# Side-chain swaps in a minibinder against a TrmB domain protein

The target is a transcription regulator TrmB N-terminal domain-containing protein from Candidatus Lokiarchaeota archaeon: MQQDLRSFSYKGRGSFEPNVDIKEFLFQIIEKSGPITRGEIKELTNIPRTTIYDTIVKLILMKKIKKFTVSNKKRGRPKVYYKIIK

The starting design is a 73-residue minibinder: SKKVAEAAYKDYLKQKRKPEKKLEEILKRAAKGGLSPEEVKKEIDRAEDEFEDVVDSILDAAMKAMDAEEEES

Backbone model:
Amino acid sequence: MQQDLRSFSYKGRGSFEPNVDIKEFLFQIIEKSGPITRGEIKELTNIPRTTIYDTIVKLILMKKIKKFTVSNKKRGRPKVYYKIIK
Amino acid sequence: SKKVAEAAYKDYLKQKRKPEKKLEEILKRAAKGGLSPEEVKKEIDRAEDEFEDVVDSILDAAMKAMDAEEEES
């Protein structure tokens, strides 16, 4: 799975469609690897953090994904996860 | 609903400009040096956490506004 994501993201002209929406790409990542955090998406894709967050906001507003938090009182700040809406 | 989602997204982009600019300035200041690598990382992590809290609030407001508009439609 991780090998497939790495070969999918930026490997060459043959696999990359010029008009592929980054929104669709991130949706597929969240579909395959969710529940997932923004940090984990950054590690998988190396897309800039602000682009990741803007795209996630678009997906949430389109009702394609949802966010949730995992309460972890021992570590303070809860982590935010994203998963698709089936 | 596509038009409502697009309007909400545009409002999100407008609302995050100020917090995003503040984060950029903090990252720029940390990059100028004077801090150890550990202190730089700590400052960046704190600044990113604060930014994420602000934009999460903006997102929640945008979702609320979008849901209210769809209900009226």

The site is mostly helical. Target Tyr53, Val57, Ile60 and Leu61 form a hydrophobic patch, bordered by acidic Asp54 and a basic rim that includes Arg38, Arg49, Lys63 and Lys67. The binder lays two helices across it, the second presenting carboxylates to the rim.

Nothing here is measured in a lab: both the structures and the effects of the swaps are computed. Each variant is built on, and compared with, the best design so far, called the incumbent.

1. P19L replaces a proline in the binder's first helix that has no persistent contact with the target. In its presence, predicted binding appears enhanced, and this variant becomes the incumbent. Leu19 makes no lasting contact either, but the interface shifts. Among other changes, binder Glu48 and Asp49 gain contacts with target Arg49, while binder Asp56 loses its salt bridge to target Arg38. Leucine suits a helix better than proline does, so the benefit may come through the binder's fold.

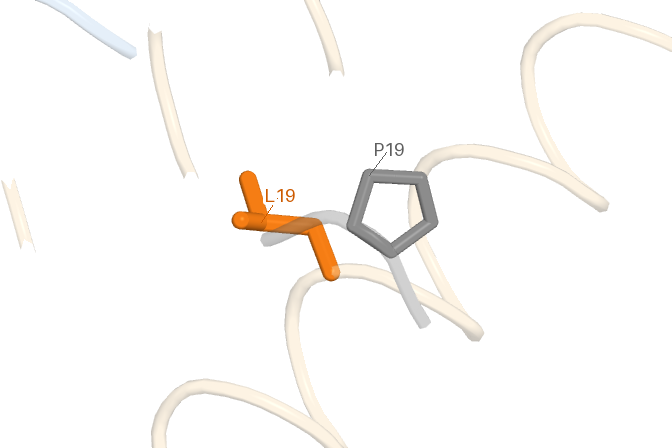
P19L, with the old side chain gray and the new one orange; target residues, blue in the close-ups, are too distant to be drawn here. Dashes in these pictures mark polar contacts in a single prediction; the text goes by what most predictions agree on, which may be fewer bonds.

2. E24D and E48I change binder Glu24, which lies off the interface, and Glu48, which rests against target Arg49 and forms a salt bridge with it. The pair is predicted to be on par with the incumbent and is not kept. Ile48 lies against target Arg49 and Thr50, so nonpolar contact plausibly makes up for the lost charge pair.

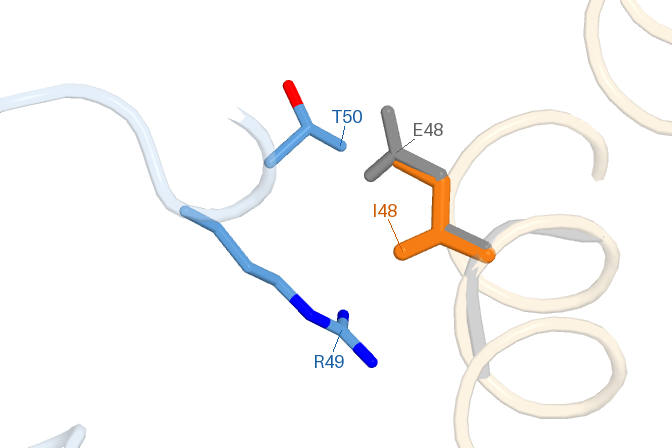
E48I beside target Arg49 and Thr50, with the old binder laid onto the new pose.

3. Y12I and E52T alter two well-connected binder residues. Tyr12 covers target Tyr53, Asp54 and Val57 and hydrogen-bonds to Asp54. Glu52 pairs with target Arg38 and Arg49, and meets Tyr53 through packing and a backbone hydrogen bond. With both swaps in place, the modelled binding is far worse, and the incumbent stays. Ile12 reaches only target Val57, and Thr52 only target Tyr53. The shorter side chains give up much of the polar network, though either swap could account for the drop.

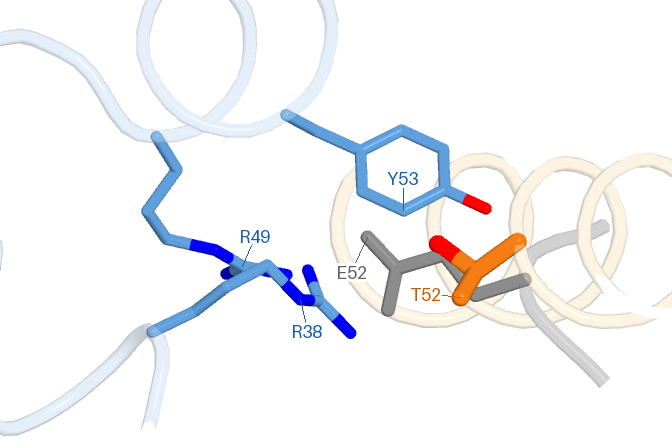
E52T with target Arg38, Arg49 and Tyr53.

4. D45Q neutralizes a binder aspartate that only grazes target Arg49. The swap is expected to leave the strength of the complex about unchanged, and is set aside. Gln45 finds no regular partner, and binder Glu48 and Asp49 lose their salt bridges to target Arg49. New contacts farther along, including one between binder Asp56 and target Lys67, may offset that loss.

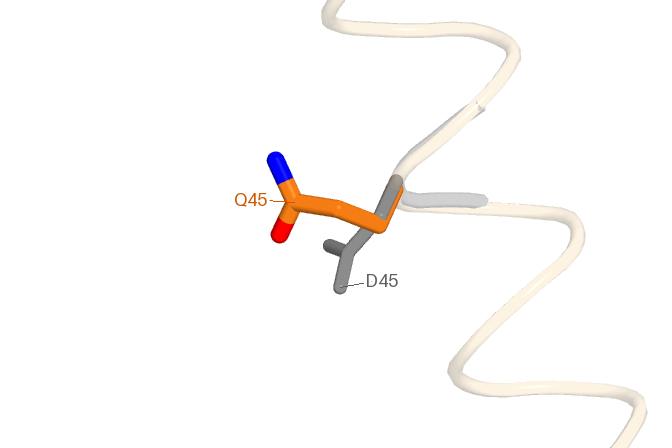
D45Q, with the old binder laid onto the new pose and no target residue near enough to draw.

5. E48I and V55G remove the binder glutamate paired with target Arg49 and the valine that rests on target Tyr53. Predicted binding improves, and both swaps join P19L in the incumbent. Ile48 lies against target Arg49 and Thr50, while Gly55 hardly reaches Tyr53. Binder Asp45 and Asp56 gain salt bridges to target Arg49 and Arg38, respectively. Glycine usually costs helix stability, but removing the valine may let this helix settle better around the target's ring. E48I brought no gain alongside E24D, yet V55G is not tested alone, so the credit stays with the pair.

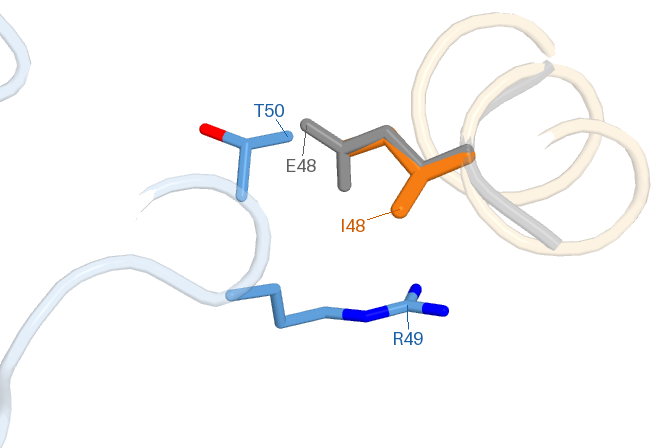
E48I with target Arg49 and Thr50, the old binder superposed on the new pose.

6. D56G and E70R remove two binder acids. Asp56 forms a salt bridge with target Arg38, hydrogen-bonds to Tyr53 and touches Lys67, whereas Glu70 merely brushes target Lys63. This combination is predicted to worsen binding greatly and is dropped. Gly56 retains only a backbone hydrogen bond to target Tyr53, and Arg70 has no stable partner. Losing the Asp56 side chain seems the likelier cause, although added positive charge near a basic surface could contribute.

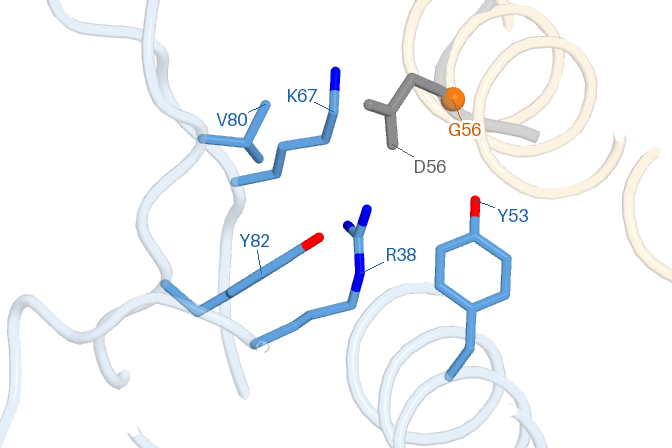
D56G among target Arg38, Tyr53, Lys67, Val80 and Tyr82.

7. K16H replaces the binder lysine that forms a salt bridge with target Asp54. In its presence, computed binding appears essentially unaffected, and the incumbent stands. His16 makes no sustained contact, while binder Glu52 adds packing against target Arg38. The lysine's bridge seems to be worth little, as is common for charge pairs that compete with water.

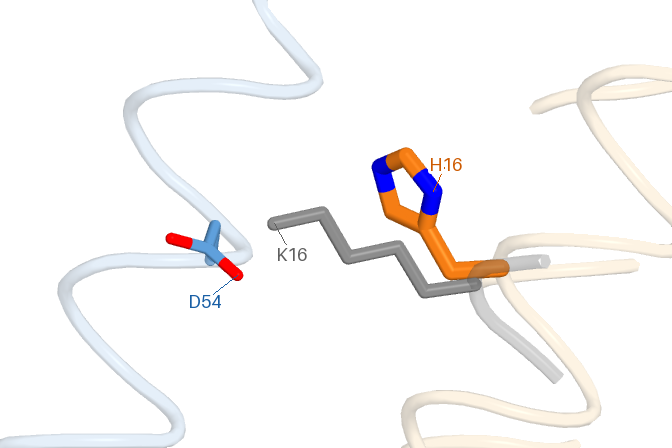
K16H and target Asp54.

8. Y12W enlarges the binder ring that sits on target Tyr53, Asp54 and Val57, and E24K reverses a charge away from the interface. The prediction is a poorer binder than the incumbent, so neither is kept. Trp12 covers the same residues without the hydrogen bond to Asp54, and Lys24 stays clear of the target. Binder Phe51 also loses its contact with target Tyr53, which suggests that the bulkier indole disturbs the neighboring packing.

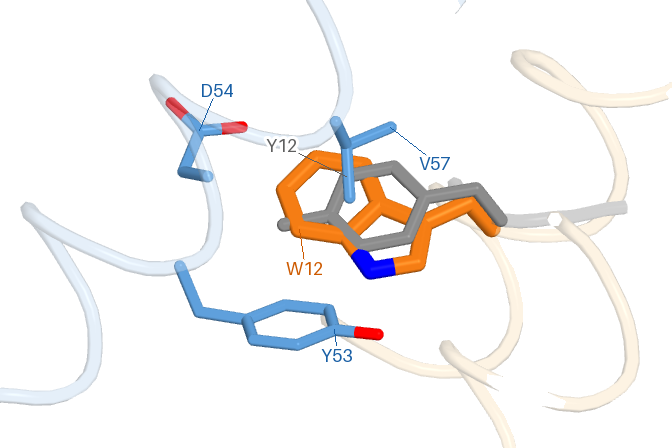
Y12W with target Tyr53, Asp54 and Val57.

9. E24D and K28R are charge-preserving swaps at first-helix positions with no regular target partner. With them in place, the target is predicted to be engaged about as well as by the incumbent, which remains. Neither new side chain gains a contact, so the target presumably sees much the same surface.

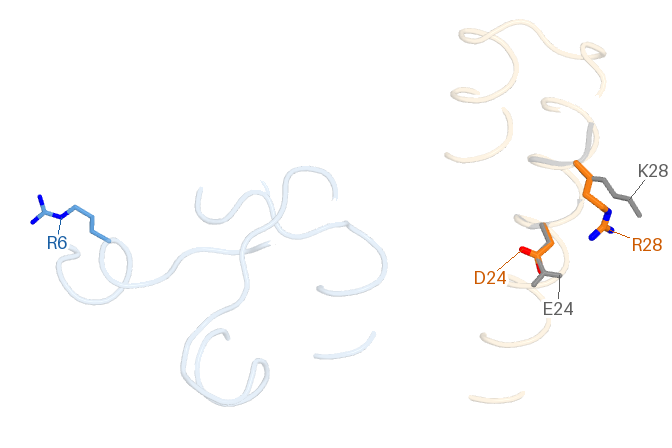
E24D and K28R with target Arg6.

10. Y12W now comes with E24N, again replacing the binder tyrosine hydrogen-bonded to target Asp54 and the glutamate outside the interface. The pair is expected to weaken the complex and is discarded. Asn24 makes no lasting contact. This time Trp12 keeps both the packing and the hydrogen bond, yet binder Phe51 again leaves target Tyr53. Ring size and shape therefore seem to explain the two tryptophan variants better than a missing bond does, though neither isolates Y12W.

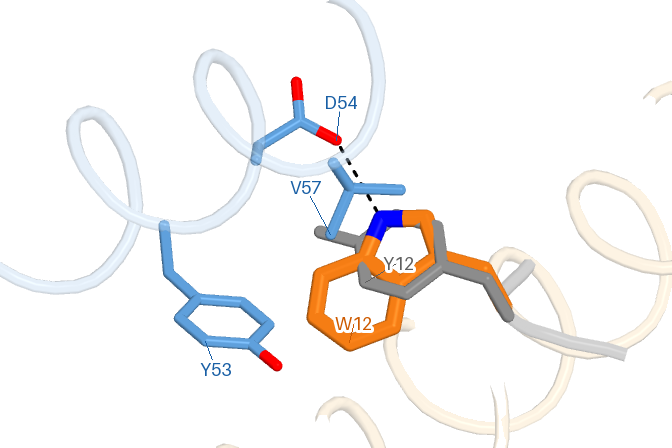
Y12W beside target Tyr53, Asp54 and Val57.

11. L27I and A62E change binder Leu27, which has no persistent target contact, and Ala62, which skims target Leu61. Predicted binding holds, and the incumbent is retained. Glu62 lies against target Leu61 and pairs with Lys63, but binder Ala8 loses target Leu61, and binder Met63 loses target Ile60 and Lys67. The gains and losses may simply cancel.

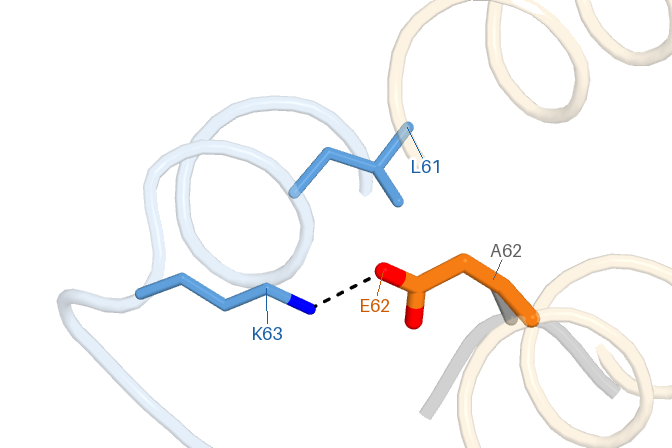
A62E with target Leu61 and Lys63.

12. Consider L23I, which moves the branch point of a binder side chain that has no regular hold on the target. It tends to leave computed binding alone and is not adopted. Ile23 is no more engaged than the leucine, and the helix apparently accommodates either shape.

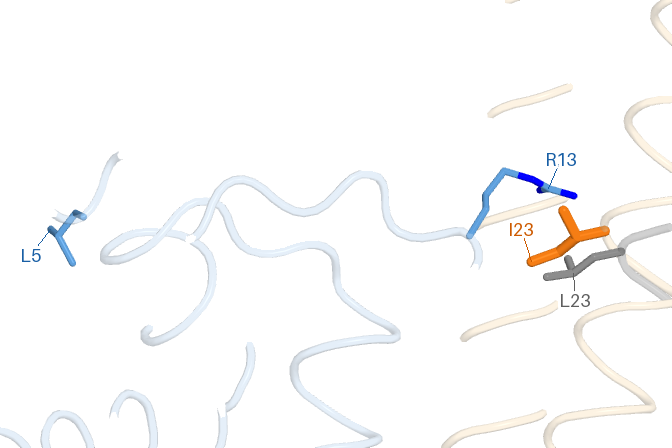
L23I with target Leu5 and Arg13.

13. K16V puts a short nonpolar side chain in place of the binder lysine paired with target Asp54. In its presence, predicted binding appears about the same, so the incumbent keeps its lysine. Val16 only brushes target Arg13. As with histidine, the salt bridge disappears at no evident cost, strengthening the inference that it is dispensable.

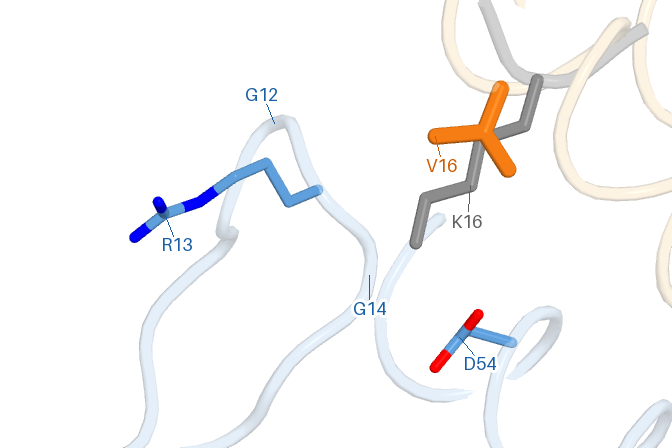
K16V with target Gly12, Arg13, Gly14 and Asp54.

14. E24Y places an aromatic ring where the binder's glutamate has no stable target partner. The modelled variant is likely on par with the incumbent and is not carried forward. Tyr24 finds no partner either. This tolerance makes position 24 a less likely source of the losses in the tryptophan variants.

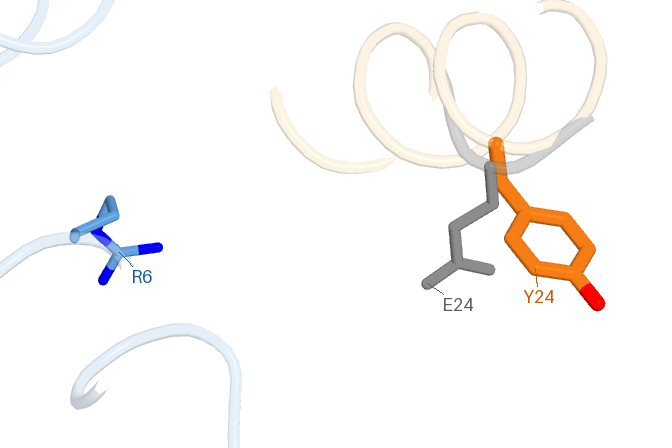
E24Y and target Arg6.

15. A5I enlarges a binder alanine that just reaches target Leu61. With it in place, the target is engaged about as well in the prediction, and the incumbent stays. Ile5 makes only glancing contact with target Leu61 and Lys63, while binder Ala8 slips off target Leu61 and binder Met63 off target Lys67. The extra bulk apparently buys no snug fit at this edge.

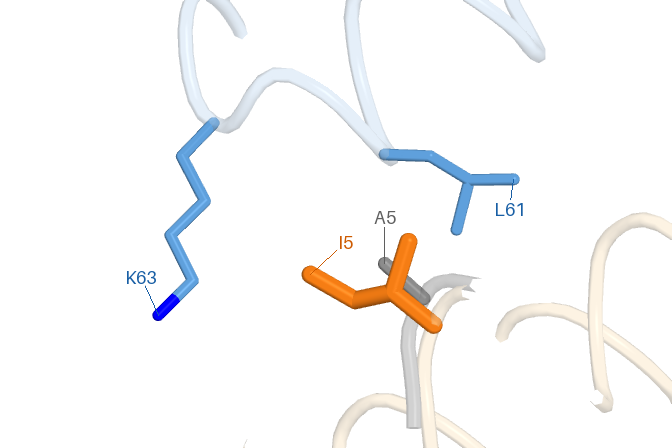
A5I with target Leu61 and Lys63.

16. Y9E replaces the binder ring lying on target Lys58 and Leu61, and E52D shortens the binder glutamate that engages target Arg38, Arg49 and Tyr53. Together they are expected to weaken the complex severely, and both are dropped. Glu9 scarcely reaches target Leu61, a nonpolar surface ill suited to a carboxylate. Asp52 keeps its salt bridges but loses the packing and backbone hydrogen bond with target Tyr53. Either swap could be responsible, and preserving those charge pairs is evidently not enough to rescue the variant.

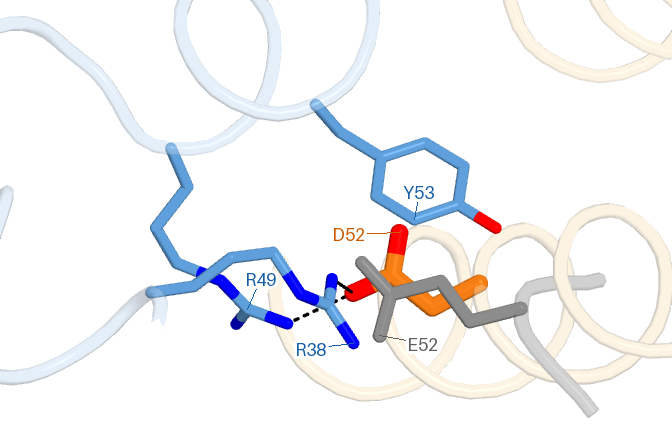
E52D with target Arg38, Arg49 and Tyr53.

17. L27I and D49S change the binder's unengaged Leu27 and its Asp49, which forms a salt bridge with target Arg49. Computed binding holds, leaving the incumbent in place. Ser49 hydrogen-bonds to the same arginine, Ile27 touches target Leu5, and binder Lys16 and Glu20 meet target Phe8. These contacts may compensate for the lost charge pair and for the bridge from binder Asp56 to target Arg38, which also goes.

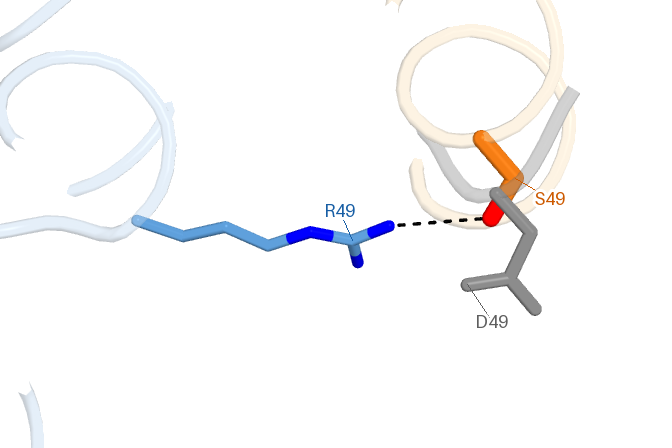
D49S and target Arg49.

18. L27T makes binder position 27, where leucine has no lasting target contact, smaller and more polar. The swap tends to leave predicted binding alone and is not kept. Thr27 also stays off the target, suggesting that this position has little bearing on the interface.

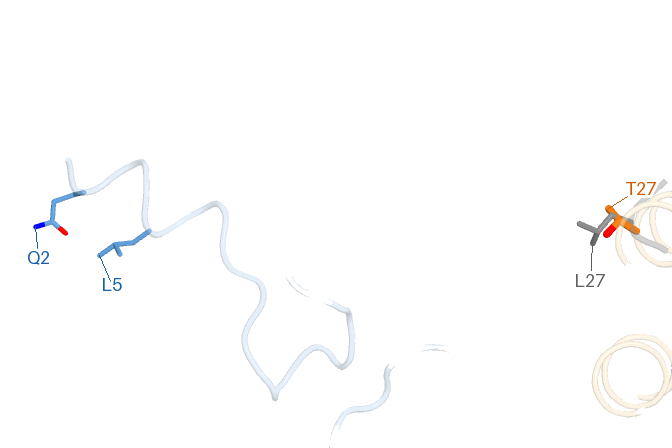
L27T with target Gln2 and Leu5.

The best design overall carries P19L, E48I and V55G. It is predicted to bind far better than the starting design, and its interface is modelled with confidence.

Its sequence is: SKKVAEAAYKDYLKQKRKLEKKLEEILKRAAKGGLSPEEVKKEIDRAIDEFEDVGDSILDAAMKAMDAEEEES

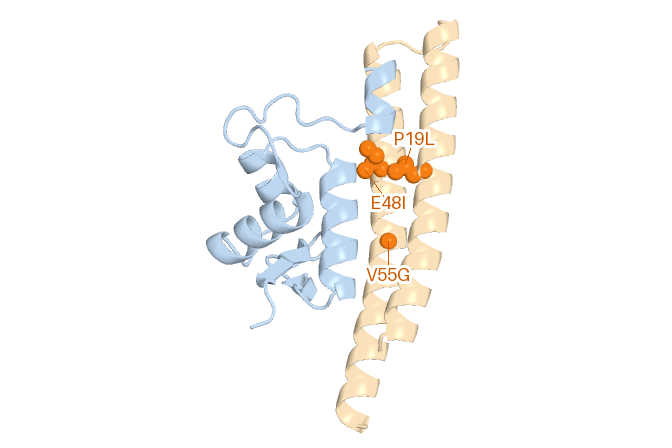
The whole final complex, with the target pale blue, the binder pale orange and the side chains that differ from the start as orange spheres.

The predictions favor a binder that fits closely around target Tyr53, covers the adjoining hydrophobic patch and offers acids to the basic rim. On the binder's first helix, that means Tyr9 against target Lys58 and Leu61, and Tyr12 against target Tyr53, Asp54 and Val57. On the second, it means Glu52 and Asp56, which reach both the target's arginines and its Tyr53. These four positions appear to carry the interface, with the caveat that each is changed only alongside another swap. Binder Leu59, Met63 and Met66 add nonpolar cover, and binder Asp60 pairs with target Lys67, but their importance is untested.

The predictions also favor leucine over proline at binder position 19, and Ile48 together with Gly55. They are largely indifferent to the swaps tried at binder positions 5, 16, 23, 24, 27, 28, 45, 49 and 62, even when a salt bridge comes or goes. They argue against designs that trade binder Tyr12 for a smaller aliphatic or a larger aromatic side chain, put an acid at position 9, or shorten or remove the acidic side chains at 52 and 56.